Mutating a minibinder against the gliding motility lipoprotein GldH

The target was the gliding motility lipoprotein GldH from Prevotellaceae.

Target sequence: MTAVRRTIYILLAVMSLTMALTACDKAVVHDEFKPTPIEGWEKNDTMVYAVKRLARGGVYRQEVGLRITREFPFTGVSLLVERIVEPGHKVFADTLNCRLYDDEGNVKGRGVSLFQYNFILSDVEMQKGDSLNVRIRHLMKREILPGISDIGFRLEAR

Starting binder, a 94-residue minibinder: GPYDDGNNLLVIILKKKNDKGEREATVKLPDGTVVPATATADDDSVSITITATGKTIKIPISKLPDNADYFLEALEDDDDPDDDDRPVLFIRLQ

Predicted structure:
Amino acid sequence: MTAVRRTIYILLAVMSLTMALTACDKAVVHDEFKPTPIEGWEKNDTMVYAVKRLARGGVYRQEVGLRITREFPFTGVSLLVERIVEPGHKVFADTLNCRLYDDEGNVKGRGVSLFQYNFILSDVEMQKGDSLNVRIRHLMKREILPGISDIGFRLEAR
Amino acid sequence: GPYDDGNNLLVIILKKKNDKGEREATVKLPDGTVVPATATADDDSVSITITATGKTIKIPISKLPDNADYFLEALEDDDDPDDDDRPVLFIRLQ
Repeated sequence: MTAVRRTIYILLAVMSLTMALTACDKAVVHDEFKPTPIEGWEKNDTMVYAVKRLARGGVYRQEVGLRITREFPFTGVSLLVERIVEPGHKVFADTLNCRLYDDEGNVKGRGVSLFQYNFILSDVEMQKGDSLNVRIRHLMKREILPGISDIGFRLEAR
Repeated sequence: GPYDDGNNLLVIILKKKNDKGEREATVKLPDGTVVPATATADDDSVSITITATGKTIKIPISKLPDNADYFLEALEDDDDPDDDDRPVLFIRLQ
């Protein structure tokens, strides 16, 4: 085995790894968390996410992220997730029921003192050049909701 | 357990009222055991009575965490919580 062959194999391995990392970066087109006020998240305080025009058409996975603390006083939270797709002004609205603690009080998220959750909303077919305006608000009976530090929206090509 | 990670955590999840009008609860004890209970409150404390033993855990209101107002309000409410968003309280006992 010559040193030239070994060098070629190493270069091919590095190139393959680089391409894989670049492909992963291009798959996620939006991943943004917004903080809530310290006093709590008001029912009519809509979180808005502007997703720029897509470079590629295809199937995209829509996810909602939550970061909560143990101050969150309920086993779950209900969210209204509205999306407006341009061009064409296509409106989609879904209620997302997020289970945060199981019936035994176990945290279902990842973390120690700040727990992160990701909830799959749906997969959707999008066209090249489509943009999205995403609006998220809570549907709990209470006006002010404590214990949610951040709310996120993620869009990833499948 | 004996670790420094805060194993002295009591978790209380409120449920519907039973036929006697008592607020049912699920309680996770610090040892991880999950047991049925009832929950009541007076001006001074919250009382958690374990259904199987009748043993009562009494927690002074002054020792409750800052978010306890939601729990206390739910405990006094005549309405039952929805299954999907039941009130929960985490209490560190030490």

Every structure and outcome described here is a model's prediction rather than an experimental result.

The first trial made the binder mutations I13M/D85E, under which predicted affinity for the target held about steady. In the binder's first strand, Ile13 had rested against target Thr75, and the longer methionine also reached target Tyr101 and Gly105. In a binder loop, Glu85 kept the aspartate's contact with target Met140 and added packing and a hydrogen bond to target Lys141. Binder Val88, however, stopped packing against target Pro73. The added contacts brought no net benefit, and the starting design was kept.

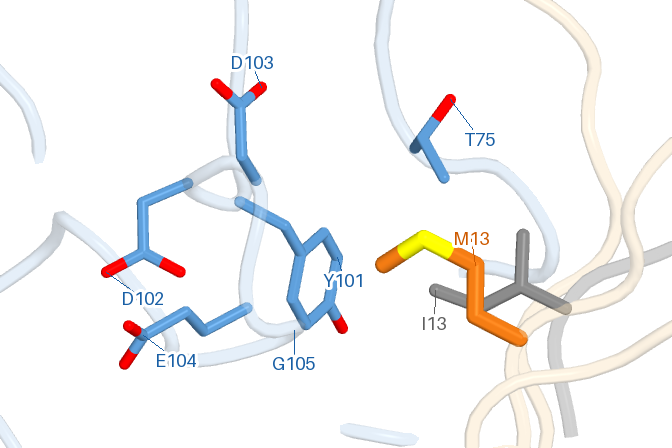
I13M beside target Thr75, Tyr101 and Gly105, with the old side chain in gray, the new one in orange and target residues in blue. Here and below, any dashes link polar atoms that lie close in one sampled model; the text goes by what most predictions agree on, which may be fewer bonds.

Swapping in L9Q/F90S left the binder with about the same predicted affinity as the start. Position 9, in the first strand, only grazed target Arg70 as either leucine or glutamine. Phe90, in the sixth strand, had lain against target Arg70 and Tyr101, whereas the small serine just brushed Arg70. Losing so much surface at no apparent cost suggested that the ring was dispensable. Neither mutation was retained.

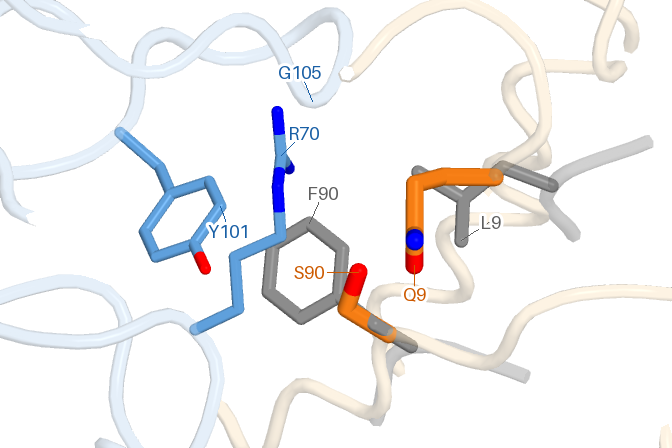
F90S and L9Q with target Arg70, Tyr101 and Gly105.

With I13S/N67P, binding was expected to fall sharply relative to the starting design. The model could not place this variant on the target with confidence, so only the old contacts offered clues. Serine has little of the nonpolar surface that Ile13 had set against target Thr75. Binder Asn67, in a loop, had hydrogen-bonded to the backbone of target Glu71, whereas proline has no hydrogen bond donor and restricts the chain. Either change could have been responsible, and both were dropped.

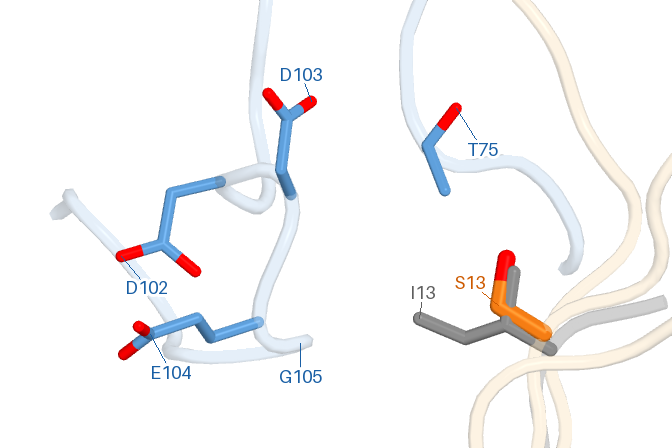
I13S with target Thr75 and the stretch from Asp102 to Gly105.

Relative to the start, L9G/A74V made a much poorer predicted binder, again without a reliable docked structure. Binder Leu9 had only skimmed target Arg70, and Ala74, in the binder's first helix, had only skimmed target Arg142, so the contacts did not explain the loss. Glycine can destabilize a strand, and the branched valine suits a helix less well than alanine, so the damage may have been to the binder's own fold. The pair was discarded.

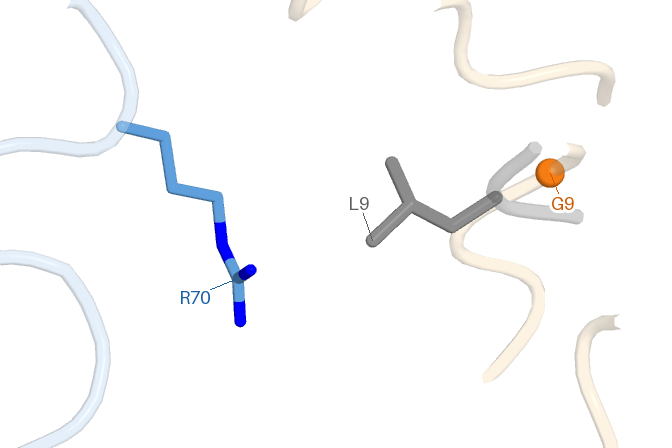
L9G near target Arg70, with the variant laid onto the earlier design's pose.

Per the model, P87L/F90Q probably lowered affinity by a wide margin. Leu87 packed against target Phe74, which the loop proline had hardly reached, and Gln90 replaced the ring's packing on target Tyr101 with hydrogen bonds to Tyr101 and Arg70. Elsewhere, binder Asp82 lost its salt bridge to target Lys141, and binder Asp85 came off target Met140. Since serine had been tolerated at position 90, a plausible reading was that the proline helped shape the loop, although this pair could not establish that. The starting design stayed in place.

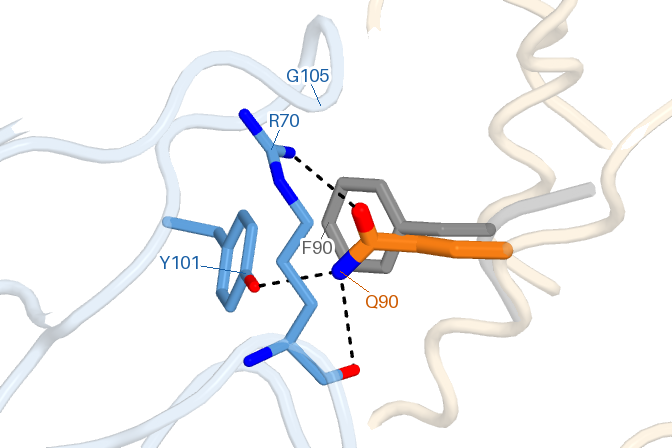
F90Q with target Arg70, Tyr101 and Gly105.

Under A74V/F90L, predicted affinity dropped steeply, and no dependable arrangement of the complex emerged. Leucine would have kept a nonpolar group where binder Phe90 met target Arg70 and Tyr101, a milder change than serine. A74V had now appeared in two heavy losses, which cast suspicion on the helix valine without isolating it. Neither mutation was carried forward.

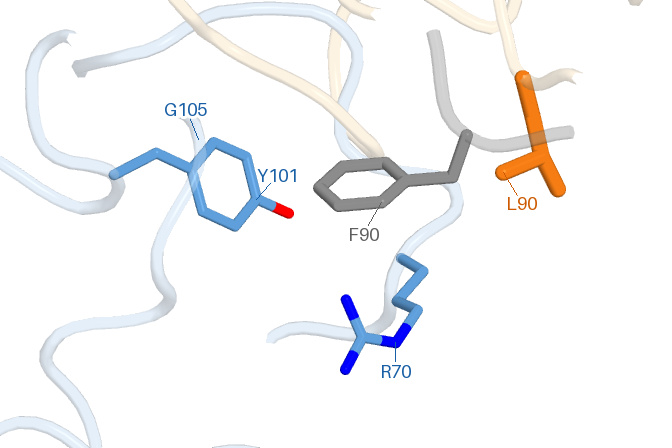
F90L with target Arg70, Tyr101 and Gly105, the variant laid onto the earlier design's pose.

Swapping in D84S/V88I gave a far stronger predicted binder than the start. Val88, in the binder's sixth strand, had formed a backbone hydrogen bond with target Pro73 and packed against Pro73, Phe74 and Tyr101. Isoleucine kept all of this and also reached target Thr75. It has the same strand-friendly branching as valine and an extra carbon, which may have filled this largely nonpolar patch better.

In the preceding loop, Ser84 gave up the aspartate's backbone hydrogen bond with target Gly76 and lay loosely along target Thr75 to Ser78, while binder Asp82 lost its salt bridge. Removing a charge from this very acidic loop may also have helped, so the credit belonged to the pair. This variant became the best design so far.

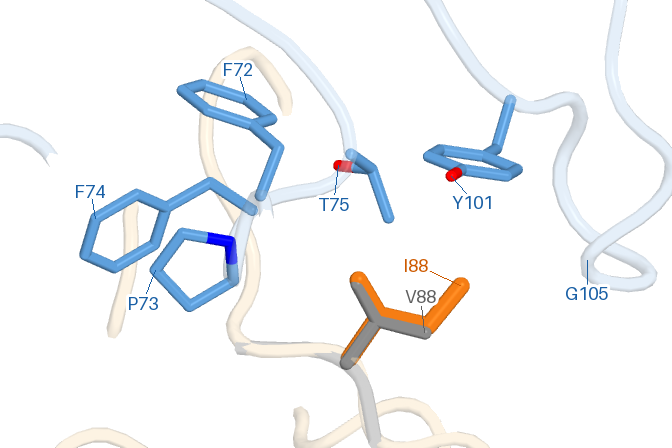
V88I among target Pro73, Phe74, Thr75 and Tyr101.

Once K28Y/D85M was introduced, binding was expected to decrease greatly relative to the best design so far. Lys28, in the binder's second strand, had hydrogen-bonded to target Asn106, and tyrosine merely leaned on target Gly105. Met85 extended the aspartate's packing on target Gly76 and Met140 to Val77 and Ser78. Meanwhile, binder Val34 lost target Glu104, binder Phe90 lost target Tyr101, and binder Arg92 came close to the likewise positive target Arg70. The interface seemed to have shifted unfavorably despite the wider contact at position 85, and the pair was dropped.

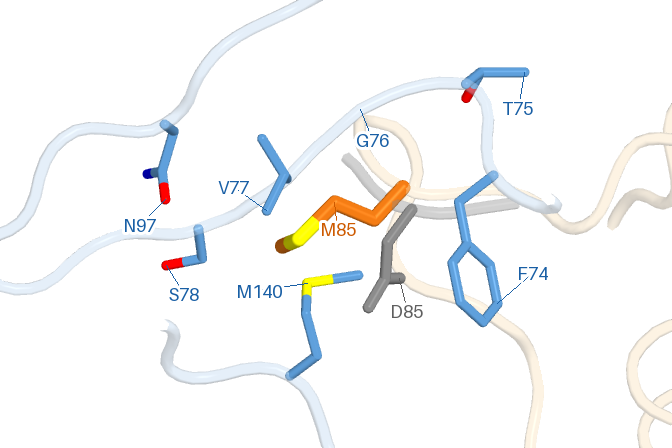
D85M with target Gly76, Val77, Ser78 and Met140.

Relative to the best design so far, V11I/A74R made a poorer predicted binder. Position 11, in the first strand, only brushed target Gly105 before and after, and neither alanine nor arginine at position 74 held a lasting target contact. The contacts did not account for the decline, though a positive side chain near target Arg142 might have been unwelcome. Both mutations were set aside.

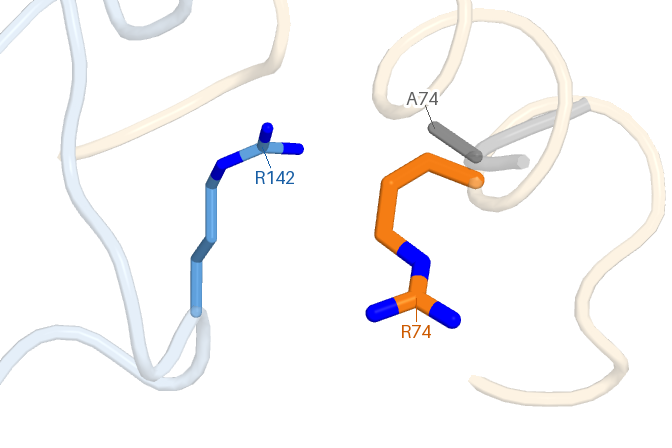
A74R near target Arg142.

Per the model, P87N/F90Y probably weakened binding greatly, and the variant could not be docked with confidence. In the best design so far, binder Pro87 packed against target Phe74, and asparagine would have made that spot more polar and flexible. Tyrosine added a hydroxyl to the ring facing target Arg70 and Tyr101. Both replacements of Pro87 had now accompanied large losses, but each came with a change at position 90, leaving the cause open. The pair was not kept.

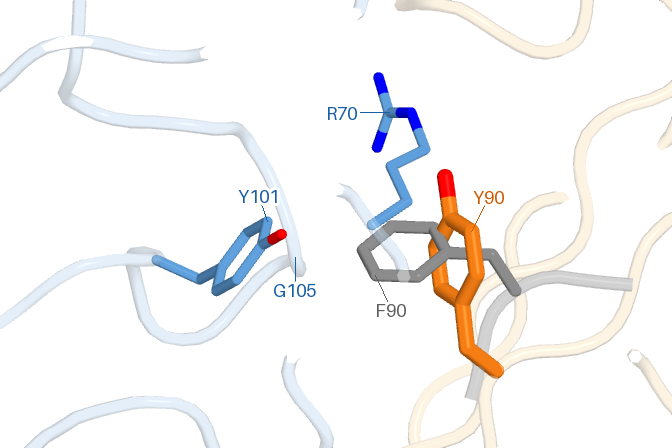
F90Y with target Arg70, Tyr101 and Gly105, the variant laid onto the earlier design's pose.

Under T26D/E73S, predicted affinity went down. Glu73, in the binder's first helix, had formed a salt bridge with target Arg142, which the short, neutral serine scarcely touched. In the binder's second strand, Thr26 had grazed target Asp103, and aspartate made no lasting contact. The lost charge pair was a likely cause, though repulsion between the two aspartates could have contributed. Neither mutation was adopted.

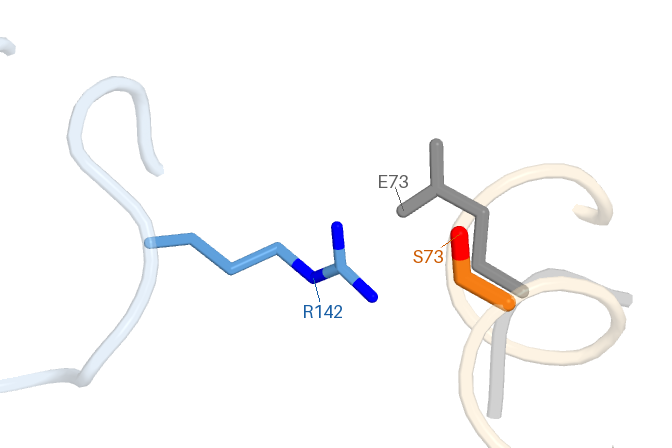
E73S with target Arg142.

Swapping in E73D/F90V left predicted binding about level with the best design so far. Although shorter than glutamate, binder Asp73 preserved the salt bridge with target Arg142, supporting the idea that charge mattered more than length here. Binder Val90 still packed against target Arg70 but no longer reached Tyr101, another sign that the ring was not essential. With nothing gained, the pair was left behind.

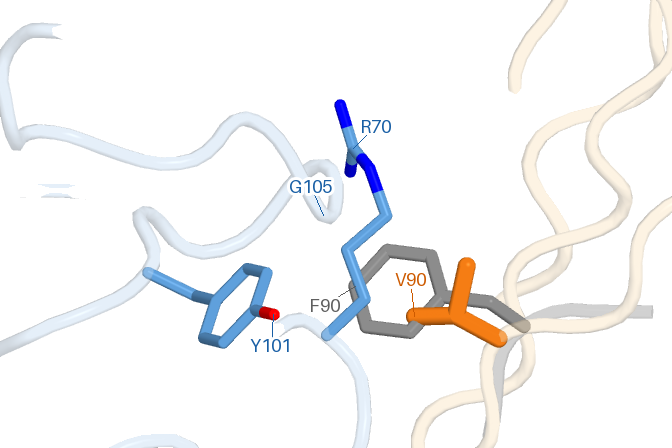
F90V with target Arg70, Tyr101 and Gly105.

With Y70F/D83V, binding was expected to increase relative to the best design so far. Tyr70, in the binder's first helix, had packed against target Pro73, Arg142 and Pro146 and hydrogen-bonded to the backbone of target Ile144. Phenylalanine lost that bond, kept the packing and added target Phe74, perhaps settling more comfortably among these rings without a hydroxyl. Binder position 83 only grazed target Thr75 as either residue, but valine removed another charge from the acidic loop and may have shared in the gain. Both mutations were carried forward.

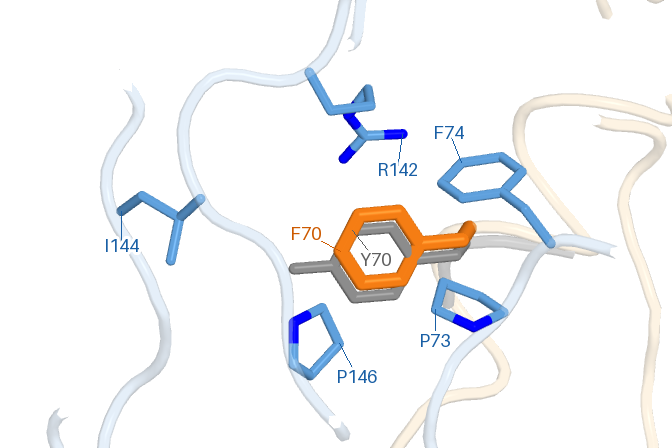
Y70F with target Pro73, Phe74, Arg142, Ile144 and Pro146.

Relative to this new best design, D78G/I91A made a weaker predicted binder. Neither the binder's loop position 78 nor its strand position 91 held a lasting target contact before or after. Yet binder Leu9 lost the packing it had by then acquired on target Arg70, and binder Asp85 came off target Gly76. A looser loop or a less well supported strand may have disturbed the interface indirectly. The pair was discarded.

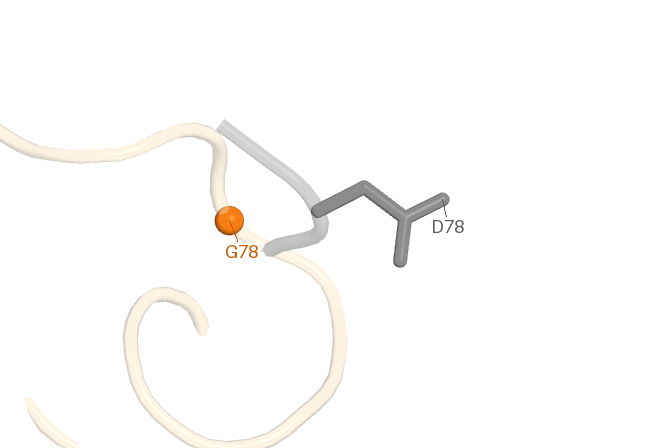
D78G, with the old binder laid onto the new pose and no target residue close enough to be drawn.

Per the model, F70Y/R86G probably lowered affinity a great deal. The restored binder Tyr70 regained its hydrogen bond to target Ile144 and lost the contact with target Phe74. In the binder's loop, Gly86 kept the arginine's backbone hydrogen bonds to target Thr75, and neighboring Ser84 and Asp85 added their own, while binder Leu9 lost its packing on target Arg70. The drop exceeded the earlier gain from Y70F/D83V, hinting that glycine was also costly, perhaps by making the loop too flexible. Neither mutation was kept.

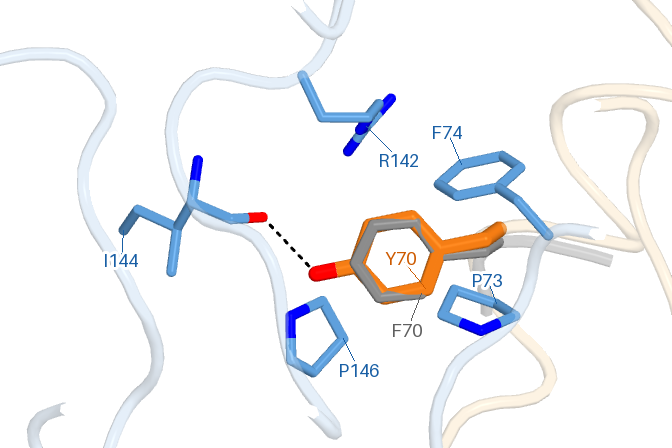
F70Y with target Pro73, Phe74, Arg142, Ile144 and Pro146.

The best design overall carried Y70F/D83V/D84S/V88I. It was predicted to bind far better than the start, with a confidently modelled interface.

Final binder: GPYDDGNNLLVIILKKKNDKGEREATVKLPDGTVVPATATADDDSVSITITATGKTIKIPISKLPDNADFFLEALEDDDDPDVSDRPILFIRLQ

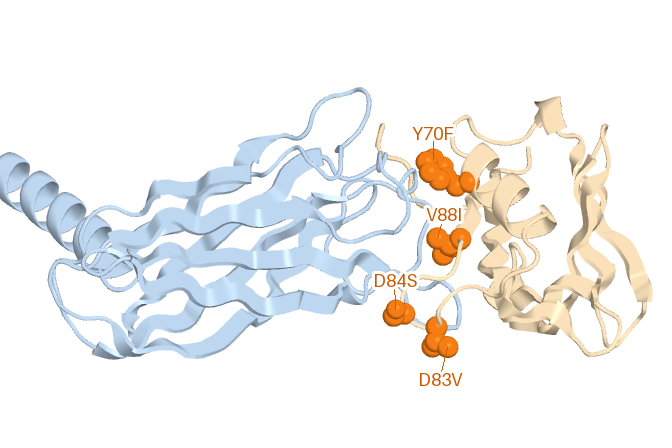
The whole final complex, with the target in pale blue, the binder in pale orange and the side chains that differ from the start as orange spheres.

On this target, the predictions favored nonpolar packing around the loop bearing Pro73, Phe74 and Thr75, supplied by isoleucine at binder position 88 and phenylalanine at 70, with isoleucine or methionine at 13. Backbone hydrogen bonds from binder residues 86 and 88 held the same loop. Around this center, the predictions favored an acidic residue at binder position 73 for target Arg142, and retained binder Asn67 and Lys28 as hydrogen bond partners for target Glu71 and Asn106. Neutral residues at binder positions 83 and 84 accompanied both gains, while position 90 tolerated serine or valine as well as phenylalanine.

The predictions disfavored variants that replaced binder Pro87 or Ala74, introduced glycine at 9, 78 or 86, or removed those polar partners. Because every mutation came in a pair, these preferences remain inferences. Extra contacts or hydrogen bonds alone did not ensure better predicted binding, and the favored designs fitted the nonpolar patch closely while keeping the residues that probably hold the binder in shape.